# Reading the interface of a two-helix minibinder

The starting design is a 77-residue minibinder whose two helices lie against a putative ester cyclase from Sphingosinicella soli. Every structure and binding outcome here is computed, with nothing measured in a laboratory.

Target sequence: MMDIQKANKAAFRAYLEAPIGDAAAIERYIHPDIILPPDIEGGVAGLKRLYDVYATQFEMSSAVTDLVAEDDLVMARVLTRGRHIGEYMGLPGTGRPFEVEEMLIARFVDGKQIEVWRVADRLSLFQQLGGRTEDLTHPA

Starting binder: SSSESREDRIERILLEYYFDAQQEVKMYRLFERVLRKRKGDDDDEDERIVKKLLKWIIKQIVENNRLRRRRRRRRRH

Backbone model:
């Protein structure tokens, strides 16, 4: 029981700290029937396409800074550091460094993620890259 | 695409914040449920971590709500 939670925590850390879009990590840690946030369509194939887009926008790496298991869930805070190399949120690749915190929760079955919730501090990222909040709210 | 209008770009960006808002509420509820199951021992390291995560997600909810309020104000006619 506690050994399963320990294994799930290790699996989540290994996945989250793997290079973005690492095919072996996806095959090992992602259930083929995964339920993803609604903005990611097409299951695992959609997730891979999203990672391909991220690779055009950022050079980045991630470290787990907090990790807790409860029942079949693992909850993680992640610090992602990188450089802005391509278009994101209307901003061309600026070359700026960034640090963004993300929160992820995954439900595990048989050592694989079967459901995921994710939030990133997207406003902080936008501002670090030179974005201005008024450009998101100001009338045209 | 170089043909994307400014309004189309803004709408695309705001959809991302809309999806974030849905995730924020779901995470808040999950963290709340986890805290209720624990016995509230202040020396429980995992409980302290979950409380930090809950505070973090509340901050995101507040920030997202502020952004959405500002967008609504552009319609003042």
């Amino acid at each position: 029981m506690m050994d399963i939670q320990k294994a799930n925590k290790a699996a989540f850390r290994a996945y989250l700290e793997a290079p973005i879009g690492d095919a072996a990590a996806i095959e090992r840690y992602i259930h083929p029937d995964i339920i993803l946030p609604p903005d990611i369509e097409g299951g695992v194939a959609g997730l891979k396409r999203l990672y391909d887009v991220y690779a055009t926008q950022f050079e980045m790496s991630s470290a787990v800074t907090d990790l807790v298991a409860e029942d079949d869930l693992v909850m993680a805070r992640v610090l992602t550091r990188g450089r802005h190399i391509g278009e994101y949120m209307g901003l061309p690749g600026t070359g700026r460094p960034f640090e963004v915190e993300e929160m992820l929760i995954a439900r595990f079955v048989d050592g694989k993620q079967i459901e995921v919730w994710r939030v990133a501090d997207r406003l902080s990222l936008f501002q670090q890259l030179g974005g201005r909040t008024e450009d998101l709210t100001h009338p045209a | 695409s170089s043909s994307e209008s400014r309004e189309d770009r803004i709408e695309r960006i705001l959809l991302e914040y809309y999806f974030d808002a849905q995730q924020e509420v779901k995470m808040y509820r999950l963290f709340e449920r986890v805290l209720r199951k624990r016995k509230g021992d202040d020396d429980d390291e995992d409980e302290r971590i979950v409380k930090k995560l809950l505070k973090w997600i509340i901050k995101q909810i507040v920030e997202n709500n502020r952004l959405r309020r500002r967008r609504r104000r552009r319609r003042r006619h």

The binder's first helix runs from the target's M89 and R122, across strands bearing W117, I105 and M103, to the acidic E70 and D71. The second returns past the target's V68, D66 and E101 toward T137. Each round mutates the best design so far, and mutated positions always belong to the binder.

## Round 1: I10V and D46N

I10 grazes the target's D135 and L136, and D46 rests on target V68. Is a variant with I10V and D46N predicted to bind at least as well as the starting design?

Yes, it matches it, and the starting design stays. V10 settles against target L136 and N46 keeps V68. That contact probably needs no negative charge, since valine has none to pair with.

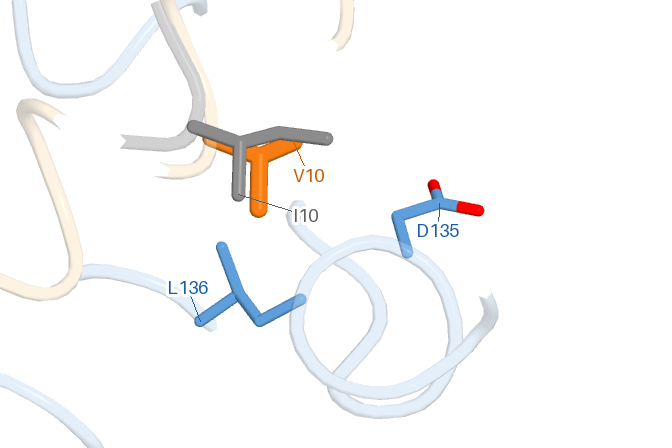
I10V beside target D135 and L136, with the old side chain gray, the new one orange and the target's residues blue. Dashes in these pictures mark polar contacts in a single prediction; the discussion ignores those that don't recur across predictions.

## Round 2: M27A and V50A

M27 lies across the target's M103, L104, I105, W117, R118 and V119, while V50 touches target V68. Do M27A and V50A leave predicted binding unchanged?

No, it falls steeply, and both are discarded. The binder can no longer be placed reliably, so its new contacts are unknown. Shortening both side chains probably strips away hydrophobic surface that anchors it, though their shares cannot be separated.

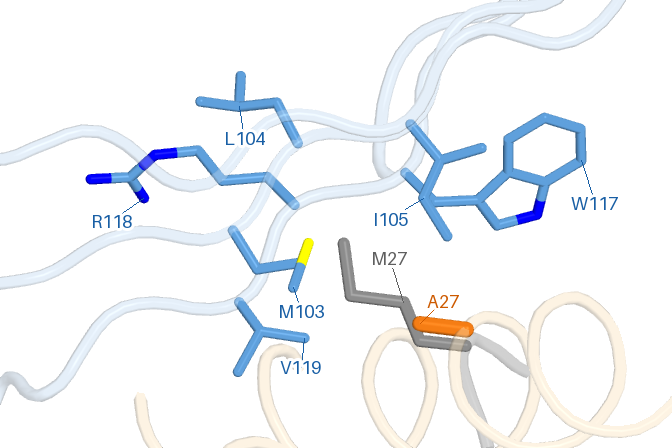
M27A with target M103, L104, I105 and W117 to V119.

## Round 3: K37H and I49D

K37 forms a salt bridge with target D71, and I49 leans on target D66 and V68. Is it fair to say that K37H with I49D outperforms the best design so far in the predictions?

No, it underperforms badly and is dropped. H37 loses the bridge and only brushes target E70. D49 keeps V68 but brings its negative charge near target D66. Lost attraction and added repulsion could both matter along this acidic stretch.

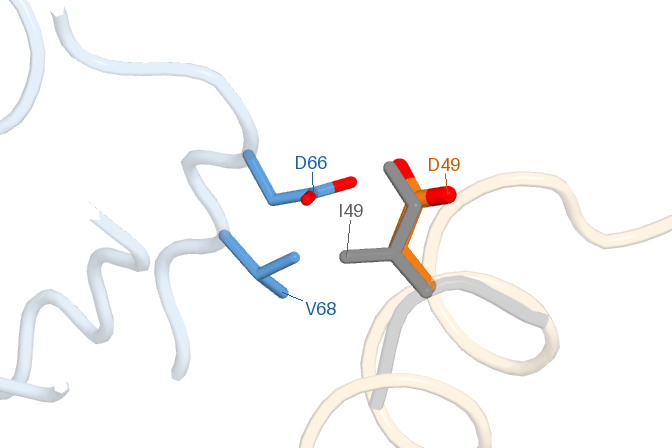
I49D beside target D66 and V68.

## Round 4: L30I and L53M

L30 sits against the target's I105 and W117, and L53 against its D66, R77 and M103. If the L30I and L53M variant were built, would it be expected to beat the best design so far?

Most likely, yes, and both mutations are carried forward. I30 keeps the same partners, while M53 trades target R77 for M75 and A76. Flexible methionine may fit this nonpolar patch better, but the gain belongs to the pair.

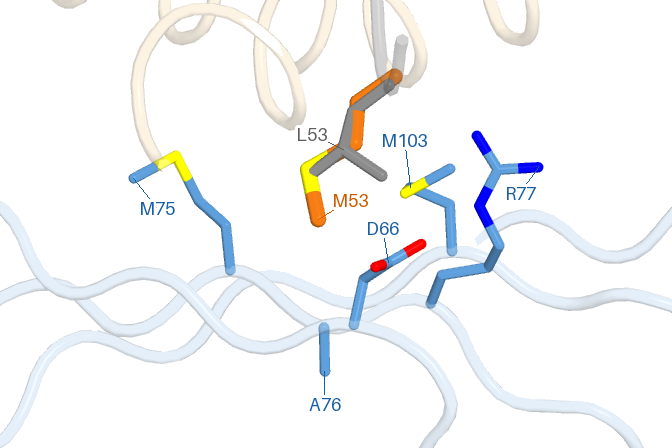
L53M among target D66, M75, A76, R77 and M103.

## Round 5: M27Y and F31L

M27 covers the strands around target I105 and W117, and F31 meets target M75, M103 and I105. Would you expect M27Y and F31L to loosen the binder's hold?

Yes, the predicted hold loosens greatly, so neither is kept. Y27 gains a hydrogen bond to the backbone of target L104 but loses R118, and L31 retains only M75. The new bond apparently cannot make up for thinner hydrophobic packing.

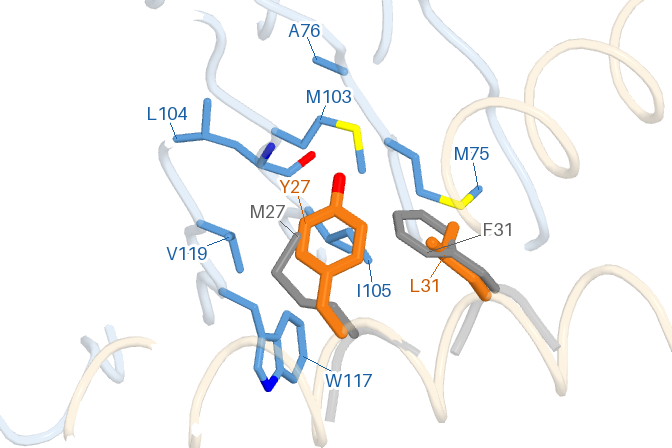
M27Y and F31L with target M75, M103, L104, I105, W117 and V119.

## Round 6: R9P and E63Q

R9 rests on target G90, and E63 skims target L123. How does predicted binding shift, if at all, with R9P and E63Q?

It hardly shifts, and the pair is left behind. P9 still meets G90, and Q63 only grazes target D121 and L123. Proline usually disturbs a helix, but a position this near the helix's beginning may be forgiving.

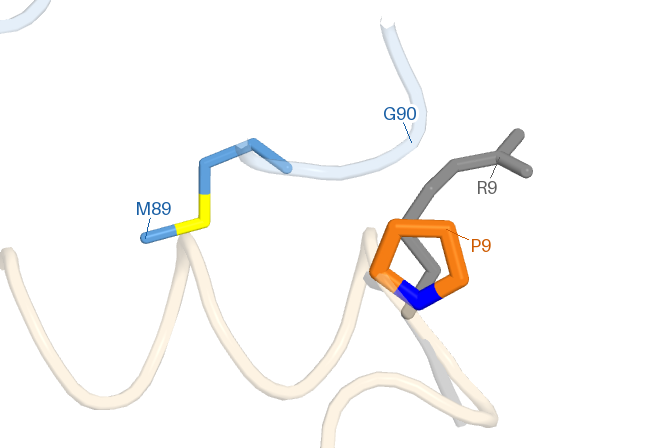
R9P beside target M89 and G90.

## Round 7: K37R and R74Q

K37 now forms salt bridges with target E70 and D71. R74 touches target T137 and H138, hydrogen bonding to the latter. Does a variant with K37R and R74Q reach the bar set by the best design so far?

Yes, it is predicted to draw level, without replacing it. R37 keeps the D71 bridge, and Q74 preserves the old contacts, including the hydrogen bond. Each substitute seems able to do the essential work of the original.

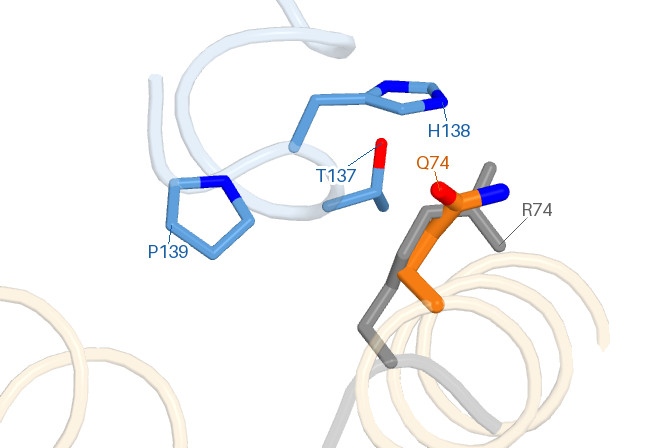
R74Q near target T137, H138 and P139.

## Round 8: R12K and R70D

R12 has only a glancing contact with target E87, and R70 lies against target T137. Do R12K and R70D leave modelled binding where it is?

Yes, essentially, and neither is adopted. K12 has no lasting partner, while D70 still touches T137. Reversing the charge at position 70 probably matters little because the threonine it faces is neutral.

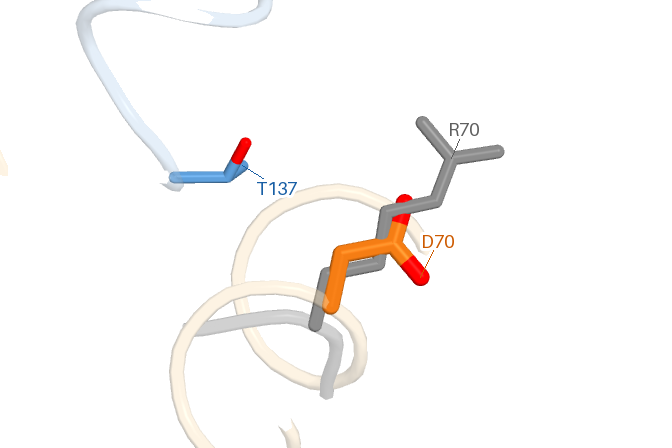
R70D beside target T137.

## Round 9: Q23Y and M27V

Q23 touches target P37 and W117 and hydrogen bonds to the backbone of target R118. M27 spans the strands carrying target M103 and W117. Would it be accurate to say that Q23Y with M27V improves predicted binding?

No, the variant underperforms and is set aside. Y23 keeps W117 and the hydrogen bond, exchanging P37 for P38. V27 reaches only target W117 and V119. Valine's short reach is a plausible cause, although the tyrosine may contribute.

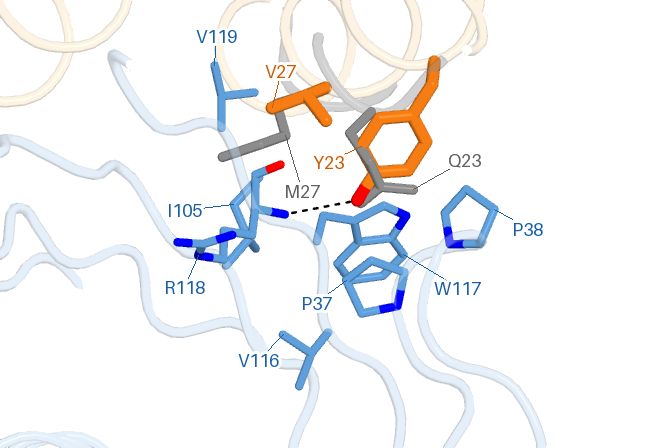
Q23Y and M27V with target P37, P38, I105 and V116 to V119.

## Round 10: R9G and E24Q

R9 lies against target G90, and E24 against target V119. Supposing the R9G and E24Q variant were made, would it be expected to beat the best design so far?

Probably not; they are predicted to be even, so nothing changes. G9 only skirts target M89 and G90, while the similarly shaped Q24 keeps V119. Neither original charge appears important here.

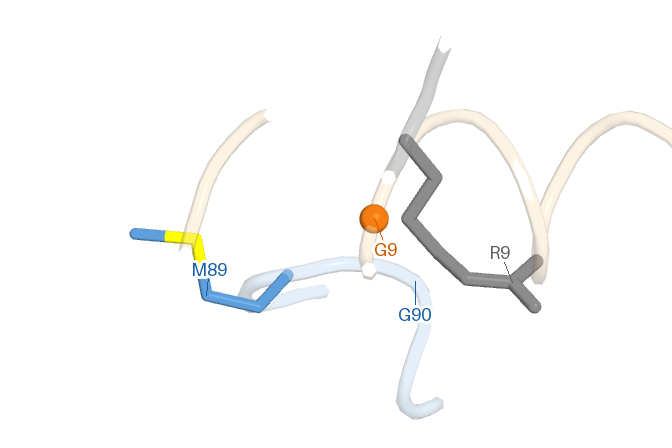
R9G near target M89 and G90.

## Round 11: Y17F and R38K

Y17 touches target M89 and R122. R38 forms a salt bridge with target E70 and a hydrogen bond to the backbone of target A69. Would you expect Y17F and R38K to weaken the binder's grip?

No, the modelled grip tightens, and both join the best design so far. F17 adds target L123 and L136, while K38 keeps both polar links and also nestles against E70. Without its hydroxyl, the ring may sit more comfortably among leucines, though either mutation could be responsible.

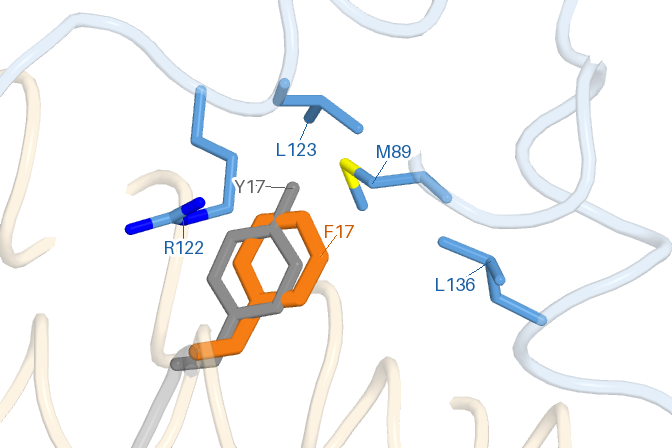
Y17F among target M89, R122, L123 and L136.

## Round 12: E16K and D20E

E16 and D20 each touch target R122 and form a salt bridge with it, and E16 also sits near the like-charged target D39. Which way, if any, do E16K and D20E move predicted binding?

It barely moves, and the pair is not retained. K16 gives up its bridge but escapes the repulsion and touches target M89. E20 keeps its bridge, reaches target V119 and hydrogen bonds to the backbone of target A120. Gains and losses may cancel.

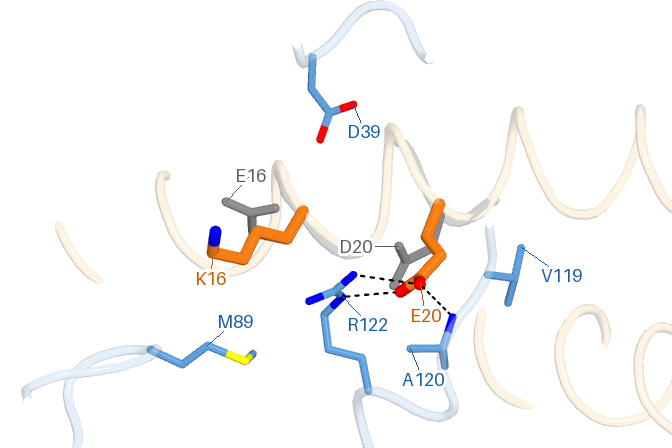
D20E and E16K with target D39, M89, V119, A120 and R122.

## Round 13: R9K and K37R

R9 now just brushes target G90, while K37 leans on target E70 and bridges to D71. Is the R9K and K37R variant predicted to be at least the equal of the best design so far?

Yes, they tie, and the existing design stays. K9 makes no persistent contact, and R37 bridges to both E70 and D71. The added bridge brings no evident gain, suggesting that either positive side chain serves.

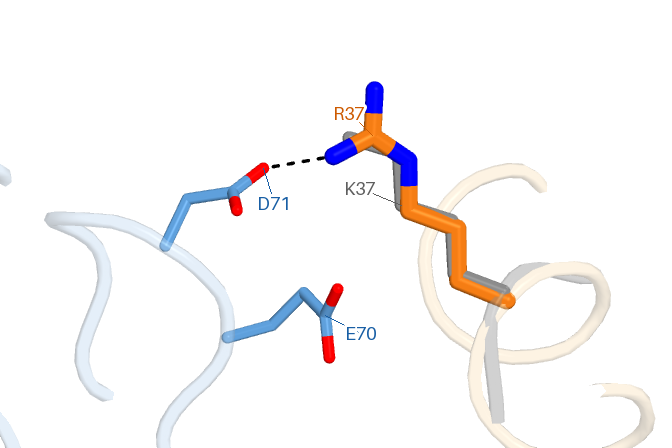
K37R beside target E70 and D71.

## Round 14: K26S and R75V

K26 lies along target W117, and the binder's R75 has no regular partner. Does computed binding stay the same with K26S and R75V?

Yes, near enough, and neither goes forward. S26 scarcely reaches W117, and V75 remains unengaged. The binder's Q23, M27 and I30 also cover that tryptophan, which may make the lysine dispensable.

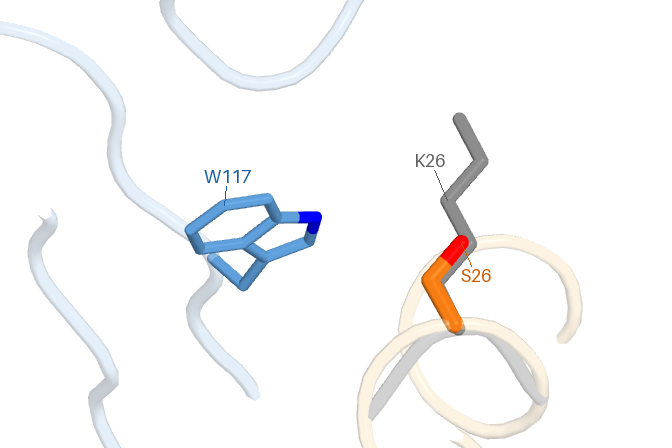
K26S beside target W117.

## Round 15: V34A and R71A

V34 contacts target E70 and M75, while the binder's R71 holds on to nothing consistently. Can we say that V34A with R71A is predicted to outperform the best design so far?

No, it is on par and is passed over. A34 retains both partners, and A71 lightly touches target L136 and T137. A methyl group seems sufficient at position 34.

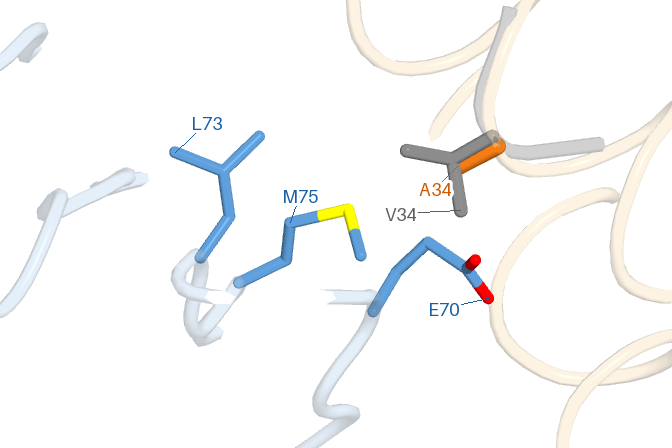
V34A with target E70, L73 and M75.

## Round 16: E16Q and M27W

E16 bridges to target R122 and lies close to target D39. M27 rests on the target's M103 to I105 and W117 to V119. If built, would the E16Q and M27W variant be expected to bind better than the best design so far?

Probably not; it is predicted to fall far short and is discarded. W27 keeps most partners but loses target L104. Q16 touches target M89 and makes a backbone hydrogen bond with R122, yet neither it nor the binder's D20 forms a salt bridge there. The binder's F19 also leaves target P38 and D39. The bulky ring may displace the helix, although the lost charge could contribute.

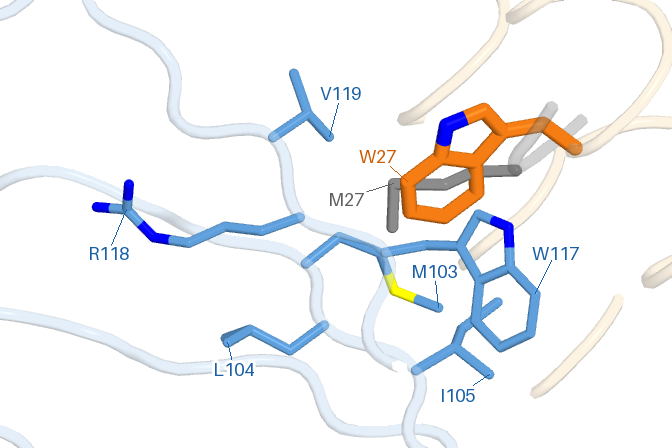
M27W with target M103, L104, I105 and W117 to V119.

## The resulting design

The best design overall carries L30I and L53M from round 4, and Y17F and R38K from round 11. It is predicted to bind better than the start, with a confidently modelled interface.

Final binder: SSSESREDRIERILLEFYFDAQQEVKMYRIFERVLRKKKGDDDDEDERIVKKMLKWIIKQIVENNRLRRRRRRRRRH

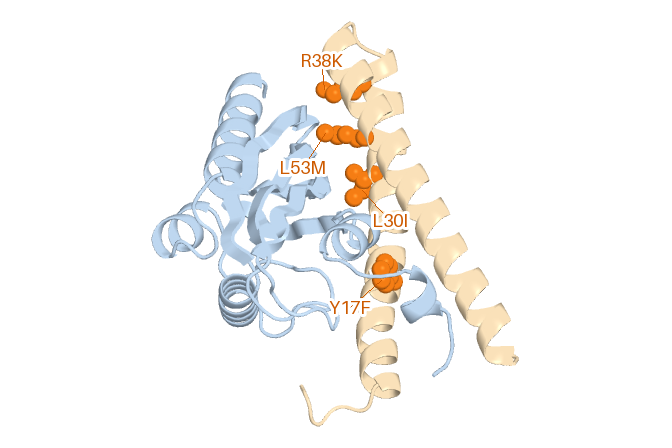
The final complex, with the target pale blue, the binder pale orange and side chains that differ from the start as orange spheres.

## What this target wants

The predictions favor a closely fitted hydrophobic center, with binder M27, I30, F31 and M53 covering the target's M75, M103, I105 and W117. Methionine looks best suited to position 27: every variant with a shorter or aromatic residue there fares worse, though each carries a second mutation. Binder F17 supplies a nonpolar ring beside target M89, L123 and L136, and W56, never varied, lies across target E101, M103 and V119.

Around that center, the models favor positive side chains at binder positions 37 and 38, facing target E70 and D71, and an acid at position 20 for target R122. Binder positions 9, 12, 26, 34 and 70 look tolerant of change. The predictions argue against shrinking binder residues 27 and 50 together, thinning the packing at 31 while changing 27, or placing an acid at 49 near target D66 while giving up the positive charge at 37.